The target was 3-deoxy-D-manno-octulosonate 8-phosphate phosphatase KdsC.

Target sequence: MIKLIILDVDGCLTNGGLIYSADAIESKIFNVKDGLGISTWIKMGNQVAIITGRNSKIVQRRAEELGIQHIHQGIRDKDRVLKEIVSSLGLSFYEVGAIGDDLNDYNMLSLVGKSFTPNDGVKEIKEIVNKVLTRNGGDGAVREMIDTLVDENDQREEFMAVWI

Starting minibinder sequence: MSPVDKVLFREDPELVMMRNMLRHFLKELAESGDDSEDAREWRAWLERELAEVEAELAPLVVRAREEVAASEGGGAGQ

The two are predicted to dock like this:
């Protein structure tokens, strides 16, 4: 049973695009259905972690808004951080799901019990993951992953009832 | 869950879940007693998001109330 999901940001929670304002303020576009899925997953007693290579105050704020417990930015060696999180939680890699879209996710995705990539993930990642999602990054791919795991855990009724 | 909420949930379960989640977070924030500037900003954000969701629900609420009234009135005769 998956108890922890690892999220990449750019290309998974977002479409990978960067938006710069004239005053050098970075912008990112997040999907609200991903947000509902993440917050509901957490409320059910599961864990979420972000591991991303970039540093962004926007990502920090979004993660806090959603109640994400583990936020790791500026990470070059994602599989090292993954191992640290899993060990700290007393989990096995079999209990871990992860989504990534690009080559810097390769090693991390190879370690987890269930790996995912958005429909628009790169070819090399699509070839190694357990499931290629039907939604694109930033367009509900993370929500589709959560829905898949909820269904595999036989928890659809619990998920639908969380906020009732 | 109220009869109106049951109809709403049938019609748009995701929107109902979003409304209820935002209400839950607002309730937790109120009960925390946190009156810091960060908490005030967070509350304002939650209130704006909830208002948007409730505005989107409003036409569904009208129809749901009509459906519930029709089903209850047809049985009882009032």
């Amino acid at each position: 049973m998956i108890k922890l999901i690892i999220l990449d940001v750019d290309g998974c929670l977002t479409n990978g695009g960067l938006i710069y304002s004239a005053d050098a303020i970075e912008s990112k576009i997040f999907n609200v259905k991903d947000g509902l899925g993440i917050s509901t997953w957490i409320k059910m007693g599961n864990q979420v972690a972000i591991i991303t290579g970039r540093n962004s105050k926007i990502v920090q704020r979004r993660a806090e808004e959603l109640g994400i417990q583990h936020i790791h930015q500026g990470i070059r060696d994602k599989d090292r951080v993954l191992k640290e999180i899993v060990s700290s939680l007393g989990l096995s890699f079999y209990e871990v799901g992860a989504i990534g879209d690009d080559l810097n996710d390769y090693n991390m995705l190879s370690l987890v019990g269930k790996s995912f990539t958005p429909n628009d993930g790169v070819k090399e990642i699509k070839e190694i993951v357990n499931k290629v999602l039907t939604r694109n990054g930033g367009d509900g791919a993370v929500r589709e992953m959560i829905d898949t795991l909820v269904d595999e855990n036989d928890q659809r009724e619990e998920f639908m009832a969380v906020w009732i | 869950m109220s009869p109106v909420d049951k109809v709403l949930f049938r019609e748009d379960p995701e929107l109902v879940m979003m409304r209820n989640m935002l209400r839950h977070f607002l309730k937790e924030l109120a009960e925390s007693g946190d009156d810091s500037e960060d908490a005030r900003e967070w509350r304002a954000w939650l209130e704006r998001e909830l208002a948007e969701v409730e505005a989107e629900l409003a036409p569904l609420v009208v129809r749901a109330r009509e459906e519930v009234a029709a089903s209850e009135g047809g049985g009882a005769g009032q």

No affinity was measured for these designs; every structure and outcome described here is a computed prediction.

## Mutant 1: W45K and L60M

Both changes lay in the binder's third helix, where Trp45 only grazed target Glu65 and Leu60 made no lasting contact. Predicted affinity increased, and the mutant became the baseline.

Lys45 lay against target Glu65 and formed a salt bridge with it, despite the nearby positive charge of target Arg62. Binder Glu41 also paired with target Arg61, while Met60 stayed clear of the interface. The new charge pairs may have helped, although neither change was tested alone.

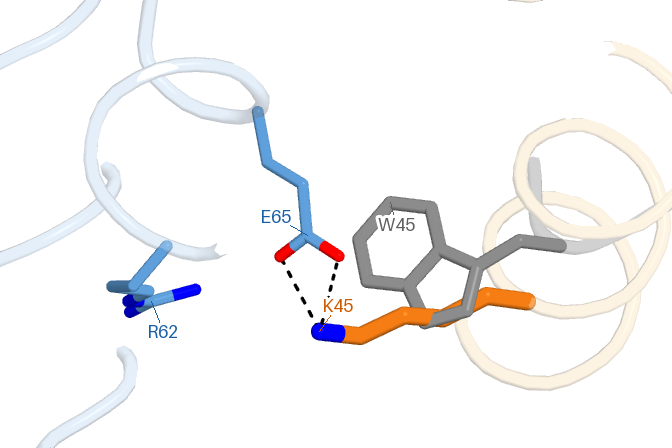
W45K beside target Arg62 and Glu65, with the old side chain in gray, the new one in orange and target residues in blue. These views use one predicted model apiece and draw its polar contacts as dashes; the text counts only contacts that most of the models share.

## Mutant 2: M18D

Met18, in the binder's second helix, rested on target Val32 and Leu36. With aspartate in its place, predicted binding was far weaker, and the baseline was kept.

The mutant could not be placed reliably on the target. A likely reason is that a short carboxylate would have to shed water to sit against these hydrocarbon side chains, which offer no hydrogen bonds in return.

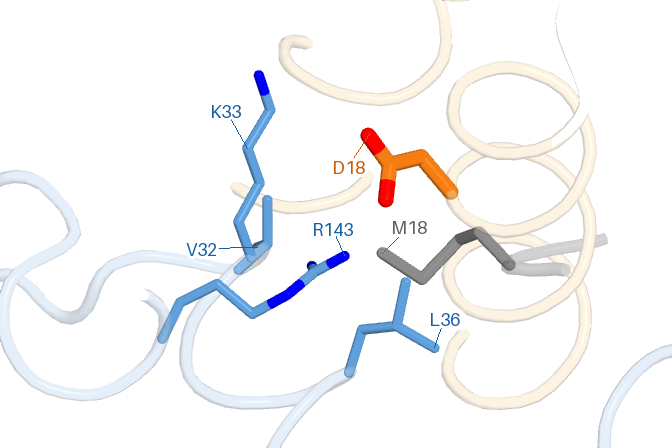
M18D among target Val32, Lys33, Leu36 and Arg143.

## Mutant 3: M17Y and H24E

On the second helix, Met17 nestled among target Leu36, Phe159, Met160 and Trp163, and binder His24 leaned on the same tryptophan. Together, the changes were expected to reduce affinity sharply and were dropped.

No dependable bound structure emerged. Tyrosine may have been too rigid and bulky for the space methionine filled, and glutamate may have been a poor partner for an aromatic ring, but their effects could not be separated.

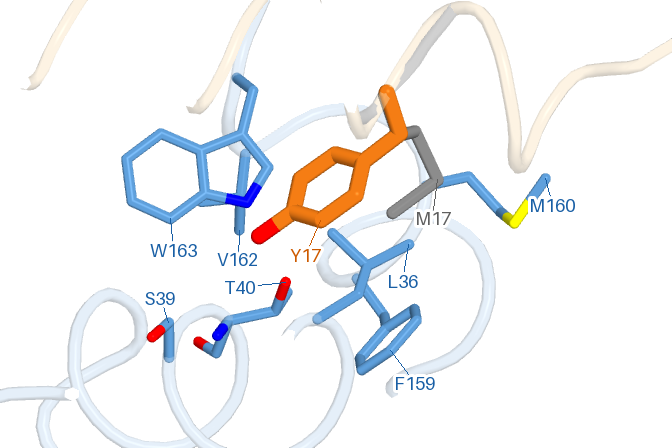
M17Y laid onto the earlier design's pose, near target Leu36, Phe159, Met160 and Trp163.

## Mutant 4: M1L and E14F

Met1, in the binder's opening loop, touched target Ile164. Glu14, in the second helix, lay against target Lys33 and Leu36 and formed a salt bridge with Arg143. The modelled interaction got much weaker, so neither change was retained.

The binding geometry was too uncertain to assign contacts. Leucine preserved the nonpolar character of position 1, whereas phenylalanine removed the charge facing target Arg143, making E14F the more plausible cause, though an unproven one.

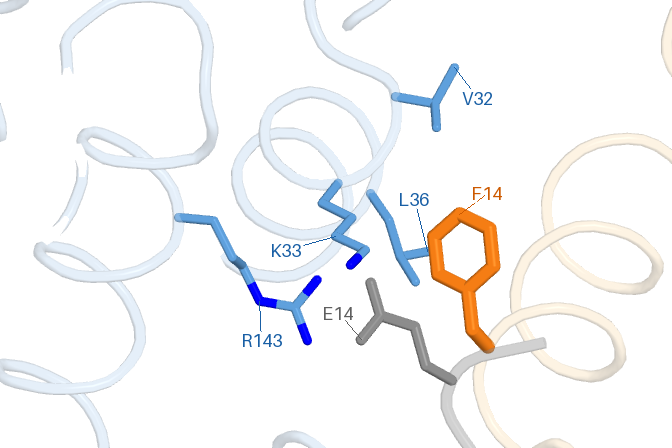
E14F with target Val32, Lys33, Leu36 and Arg143.

## Mutant 5: M21F

Met21 reached from the second helix to target Leu36 and Trp163. Predicted affinity decreased with phenylalanine there, and methionine stayed.

The ring kept those partners and added target Gly35 and Ser39, but the surrounding interface shifted. Binder Phe25 moved from target Trp163 to Glu65, binder Glu14 left target Leu36, and binder Asp34 replaced Glu41 as the partner of target Arg61. Accommodating a rigid ring may have cost more than its extra contacts returned.

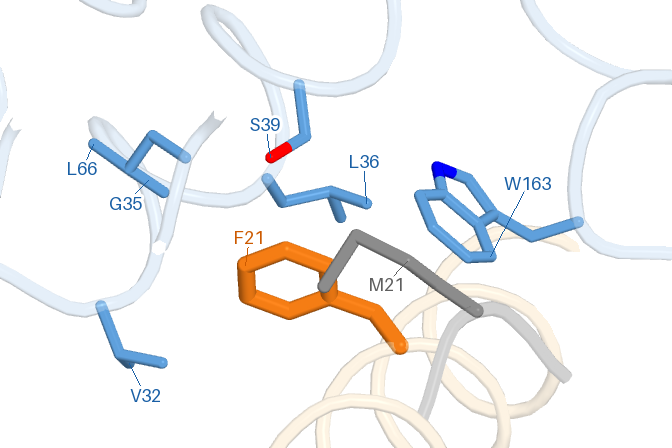
M21F near target Gly35, Leu36, Ser39 and Trp163.

## Mutant 6: D38E

Asp38, in the third helix, made only glancing contact with target Arg61. Lengthening it to glutamate left predicted binding essentially unchanged, and the baseline stood.

Glu38 found no persistent partner on the target. With the charge preserved at a position then marginal to the interface, there was probably little to gain or lose.

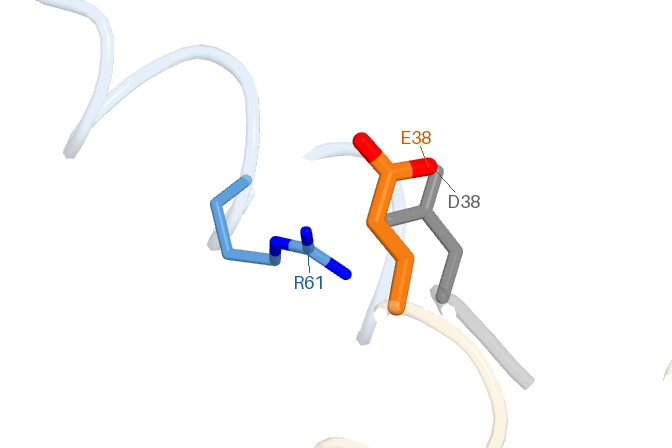
D38E and target Arg61.

## Mutant 7: M18L and K45W

In the baseline, binder Met18 covered target Val32 and Leu36, while binder Lys45 paired with target Glu65 close to Arg62. The modelled interaction got stronger, and both changes were carried forward.

Leu18 kept methionine's partners. The restored Trp45 now lay on target Phe30 and Val32, a different setting from the one it had at the start. Binder Met21 gained target Gly35, binder Phe25 exchanged target Trp163 for Leu66, and the salt bridge to target Arg61 passed from binder Glu41 to Asp34. Better nonpolar packing around target Val32 was a plausible explanation, with leucine perhaps favoring an arrangement that made use of the tryptophan.

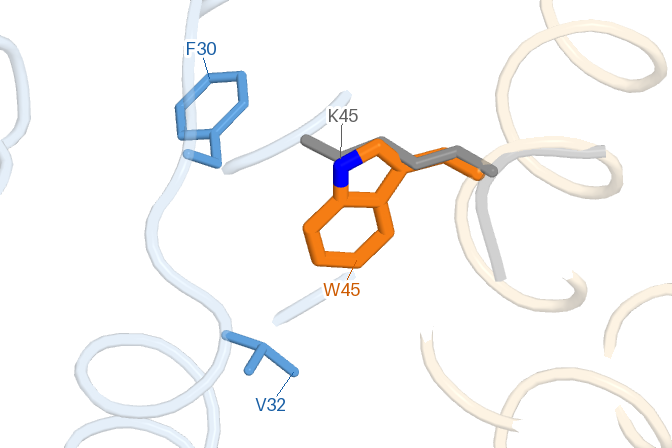
K45W beside target Phe30 and Val32, with the old binder laid onto the new pose.

## Mutant 8: W45V

Valine replaced the third-helix tryptophan that spanned target Phe30 and Val32. This change was expected to reduce affinity and was not adopted.

Val45 made no sustained contact. Binder Met21, Phe25 and Asp34 also parted from target Gly35, Leu66 and Arg61, respectively. Being nonpolar was apparently insufficient here: valine seemed to lack the reach that had let both tryptophan and lysine engage the target.

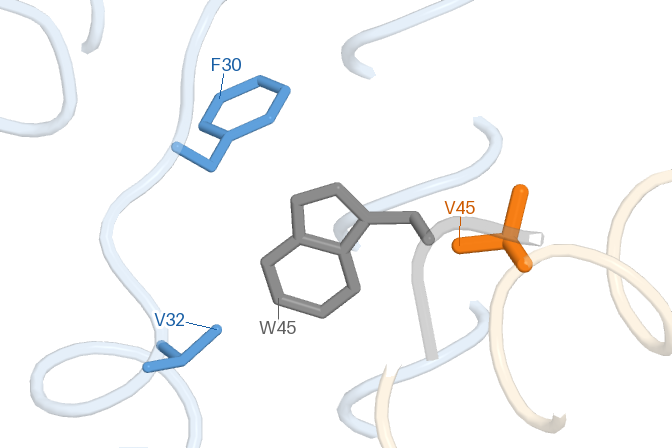
W45V with target Phe30 and Val32.

## Mutant 9: E14D

At this stage, binder Glu14 touched target Lys33 and formed its salt bridge with Arg143. When it was shortened by one methylene group, predicted affinity decreased steeply. Glutamate was retained.

Asp14 still paired with target Arg143 and now touched Leu36. Farther away, binder Phe25 lost target Leu66, binder Trp42 lost target Arg62, and binder Glu41 took over target Arg61 from binder Asp34. Holding the Arg143 bridge with a shorter side chain may have pulled the binder away from its better packing.

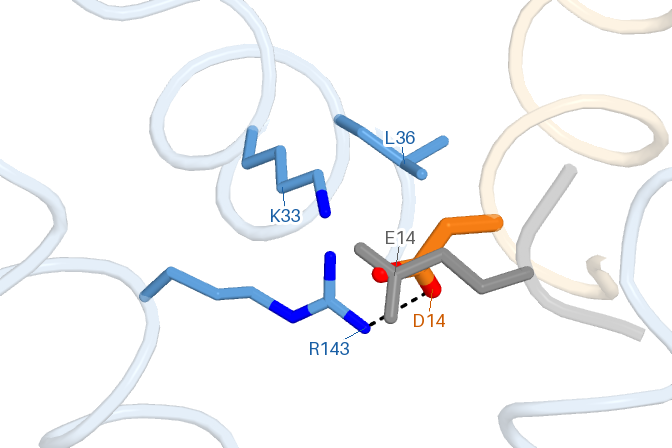
E14D near target Lys33, Leu36 and Arg143.

## Mutant 10: N20F and H24L

Asn20 and His24, a turn apart on the second helix, both lay against target Trp163, and the asparagine hydrogen-bonded to its backbone. Predicted binding was much weaker for this mutant, which was set aside.

Phe20 and Leu24 still touched the tryptophan, but the hydrogen bond was gone, and binder Met17 lost target Phe159. Added nonpolar surface probably could not replace a directional polar contact, although the loss of histidine may also have mattered.

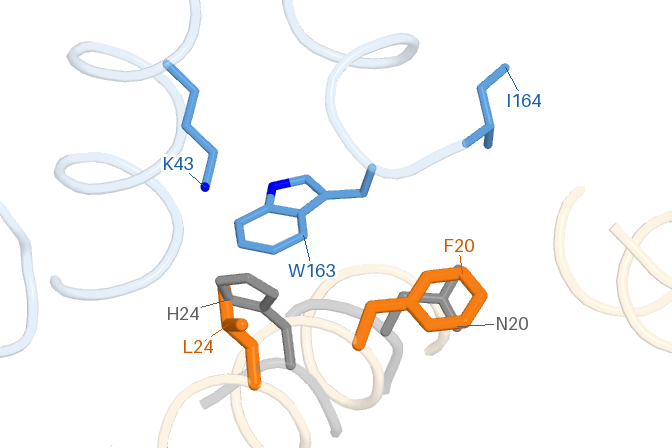
N20F and H24L with target Lys43, Trp163 and Ile164.

## Mutant 11: M21V and F25K

These second-helix changes replaced Met21, which contacted target Gly35, Leu36 and Trp163, and binder Phe25, which rested on target Leu66. A large decrease in predicted affinity followed, leaving the baseline in place.

The model gave no trustworthy arrangement of the complex. Valine is shorter than methionine and less suited to helices, while lysine put a charge where a ring had met a leucine. Either could have undermined the nonpolar face.

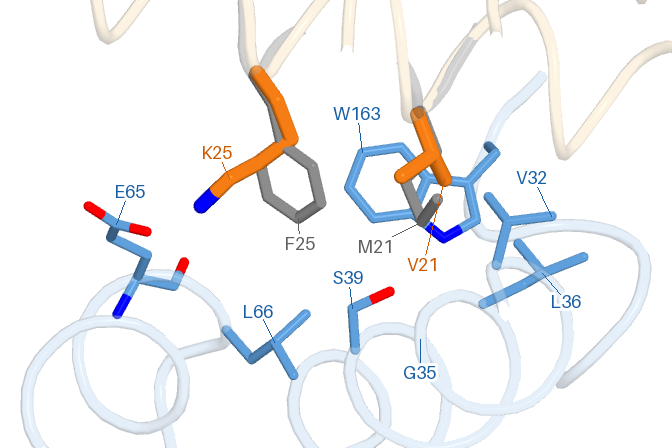
M21V and F25K laid onto the earlier design's pose, near target Gly35, Leu36, Leu66 and Trp163.

## Mutant 12: A39I

Ala39, in the third helix, scarcely reached target Arg61. Isoleucine was expected to enhance affinity, and this mutant became the baseline.

Ile39 settled against the arginine, while binder Asp34 lost its salt bridge to it. Arginine has a hydrocarbon stem as well as a charged tip, so a larger nonpolar neighbor could plausibly supply packing that alanine could not.

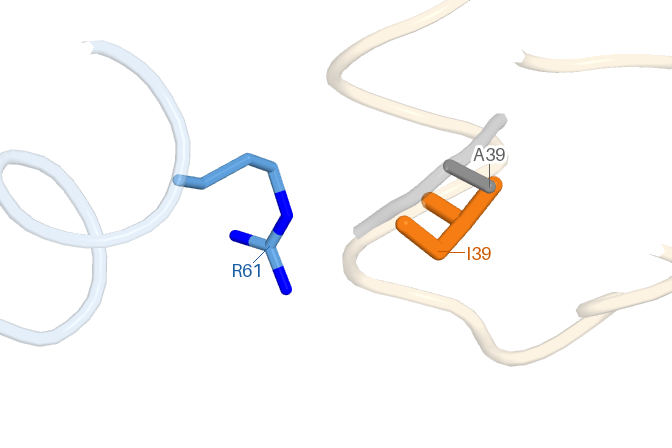
A39I beside target Arg61.

## Mutant 13: E14W and H24I

Binder Glu14 now lay on target Leu36 and paired with Arg143, while binder His24 contacted target Trp163. With both replaced, the modelled interaction got far weaker, and the changes were discarded.

New contacts could not be assigned with confidence. Tryptophan could not preserve the salt bridge, which fitted the earlier sensitivity of position 14, but the branched isoleucine might also have fitted poorly against target Trp163.

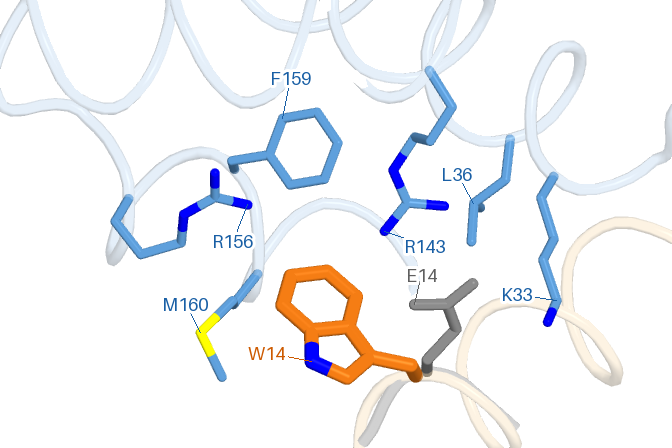
E14W among target Leu36, Arg143, Arg156, Phe159 and Met160.

## Mutant 14: M17F and M21F

The binder's Met17 and Met21 shared target Leu36 and Trp163; the former also touched target Phe159 and Met160, and the latter Gly35. Exchanging both for phenylalanine was expected to reduce affinity greatly, so the methionines remained.

Phe17 touched only target Met160 and Ile164, whereas binder Phe21 again added target Ser39. Binder Trp42 lost its contact with target Arg61 and its hydrogen bond to Glu65. M21F had already been unfavorable on an earlier baseline, and a ring at position 17 probably compounded the problem by failing to fit where a flexible chain had.

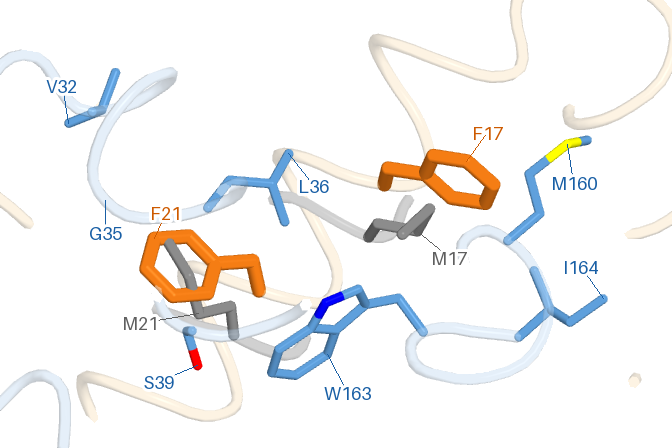
M17F and M21F with target Leu36, Ser39, Met160, Trp163 and Ile164.

## Mutant 15: P13A and D38G

Pro13, in the second helix, sat against target Met160, and Asp38, in the third, by now formed a salt bridge with target Arg61. Predicted binding was far weaker, and neither change was kept.

Ala13 only brushed the methionine, and Gly38 had no stable contact. Binder Ile39 lost target Arg61, and binder Phe25 lost target Glu65 and Leu66. Each change removed a direct interaction, and glycine may also have loosened its helix; their shares of the loss were unresolved.

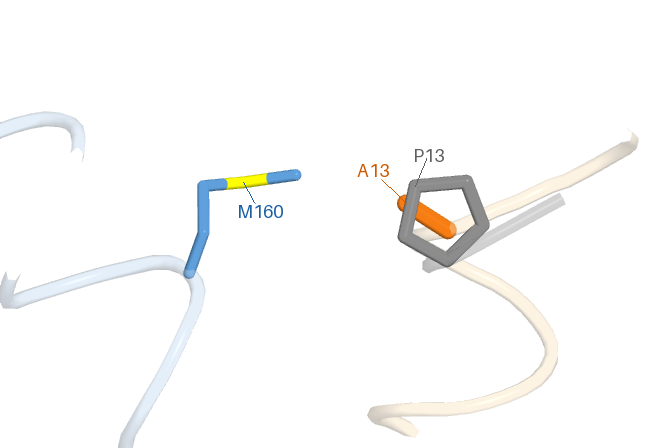
P13A next to target Met160.

## Mutant 16: F9A and L18F

Phe9, in the first helix, covered target Met160 and Ile164, while binder Leu18 fitted against target Val32, Lys33 and Leu36. Predicted affinity decreased greatly, and the baseline was unchanged.

Ala9 retained only target Ile164, and binder Phe18 only target Val32. Binder Met17 and Glu41 gained contacts, but binder Met21 lost target Gly35, and binder Phe25 left target Glu65 and Leu66. Too little bulk at one site and too much at the other may both have spoiled the fit.

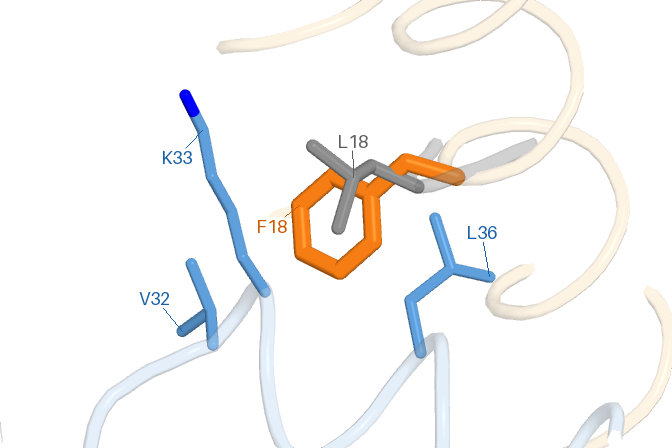
L18F with target Val32, Lys33 and Leu36.

## Mutant 17: E14Y

Tyrosine replaced binder Glu14, the neighbor of target Leu36 and salt-bridge partner of Arg143. The modelled interaction got much weaker, and the change was rejected.

Tyr14 lay against target Arg143, Phe159 and Met160 and hydrogen-bonded to Arg156, but the salt bridge was lost. Because this aromatic change came alone, it gave clearer evidence that extra packing was unlikely to compensate for a well-placed negative charge.

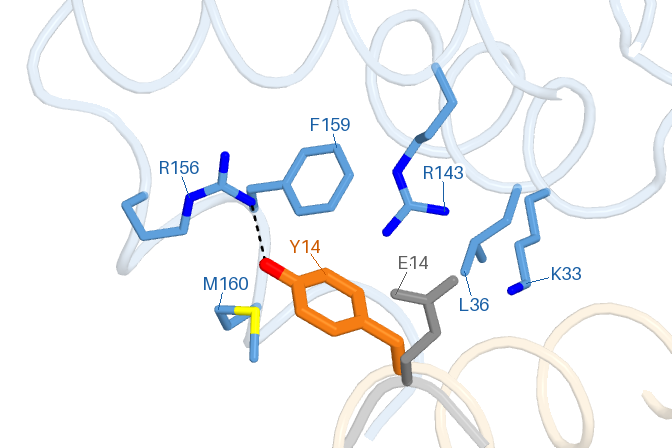
E14Y near target Arg143, Arg156, Phe159 and Met160.

## Mutant 18: E14D and L46E

This mutant shortened binder Glu14, which touched target Leu36 and paired with Arg143, and replaced third-helix Leu46, which rested on target Glu65. Predicted binding was weaker, so the baseline was kept.

Asp14 held the salt bridge but lost the leucine contact, and binder Glu46 stayed against target Glu65, bringing like charges together. Binder Trp42 gained target Glu64, while binder Met21, Phe25 and Ile39 lost target Gly35, Leu66 and Arg61, respectively. Short reach and repulsion were both plausible costs. The contacts did not explain why the loss was milder than for E14D alone on an earlier baseline.

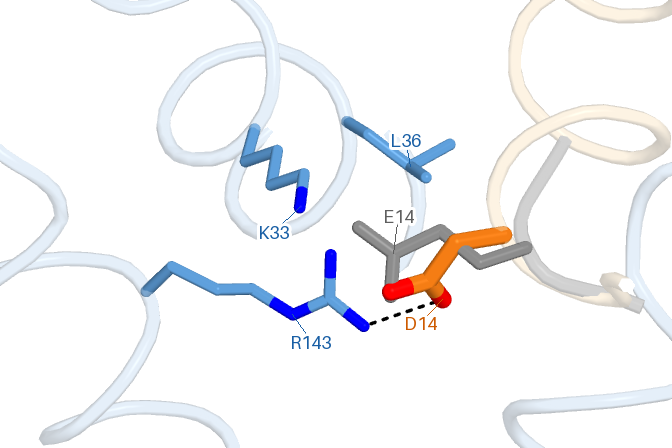
E14D beside target Lys33, Leu36 and Arg143.

## The final design

The best design was mutant 12, which differed from the start by M18L, A39I and L60M, with position 45 restored to tryptophan. Its interface was modelled with confidence, and its predicted binding was far stronger than that of the starting design.

Final sequence: MSPVDKVLFREDPELVMLRNMLRHFLKELAESGDDSEDIREWRAWLERELAEVEAELAPMVVRAREEVAASEGGGAGQ

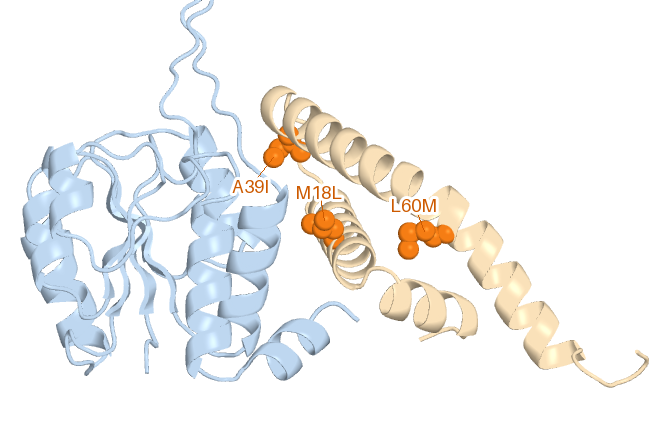
The whole final complex, with the target in pale blue, the binder in pale orange and side chains that differ from the start as orange spheres.

## What the predictions favored

The predictions favored a closely fitted, largely nonpolar second helix with glutamate at position 14 facing target Arg143. Both charge and length appeared to matter there, since aspartate and tyrosine each fared badly alone. Flexible methionines at binder positions 17 and 21 suited the surface around target Leu36 and Trp163, and leucine or methionine at 18 suited target Val32 and Leu36. Binder Phe9 and Pro13 against target Met160, binder Asn20 and His24 against target Trp163, and binder Phe25 against target Leu66 also seemed worth preserving, although each was changed only in combination.

On the third helix, the favored arrangement placed a large aromatic residue at 45 against target Phe30 and Val32, with isoleucine at 39 and an acidic residue at 38 beside target Arg61. The predictions argued against a charge at 18, an aromatic ring at 14 or 21, and a short side chain at 45. Paired changes suggested similar caution over rings at 17 and 18, an acid at 46, and removal of the hydrogen bond from Asn20 to the target's backbone.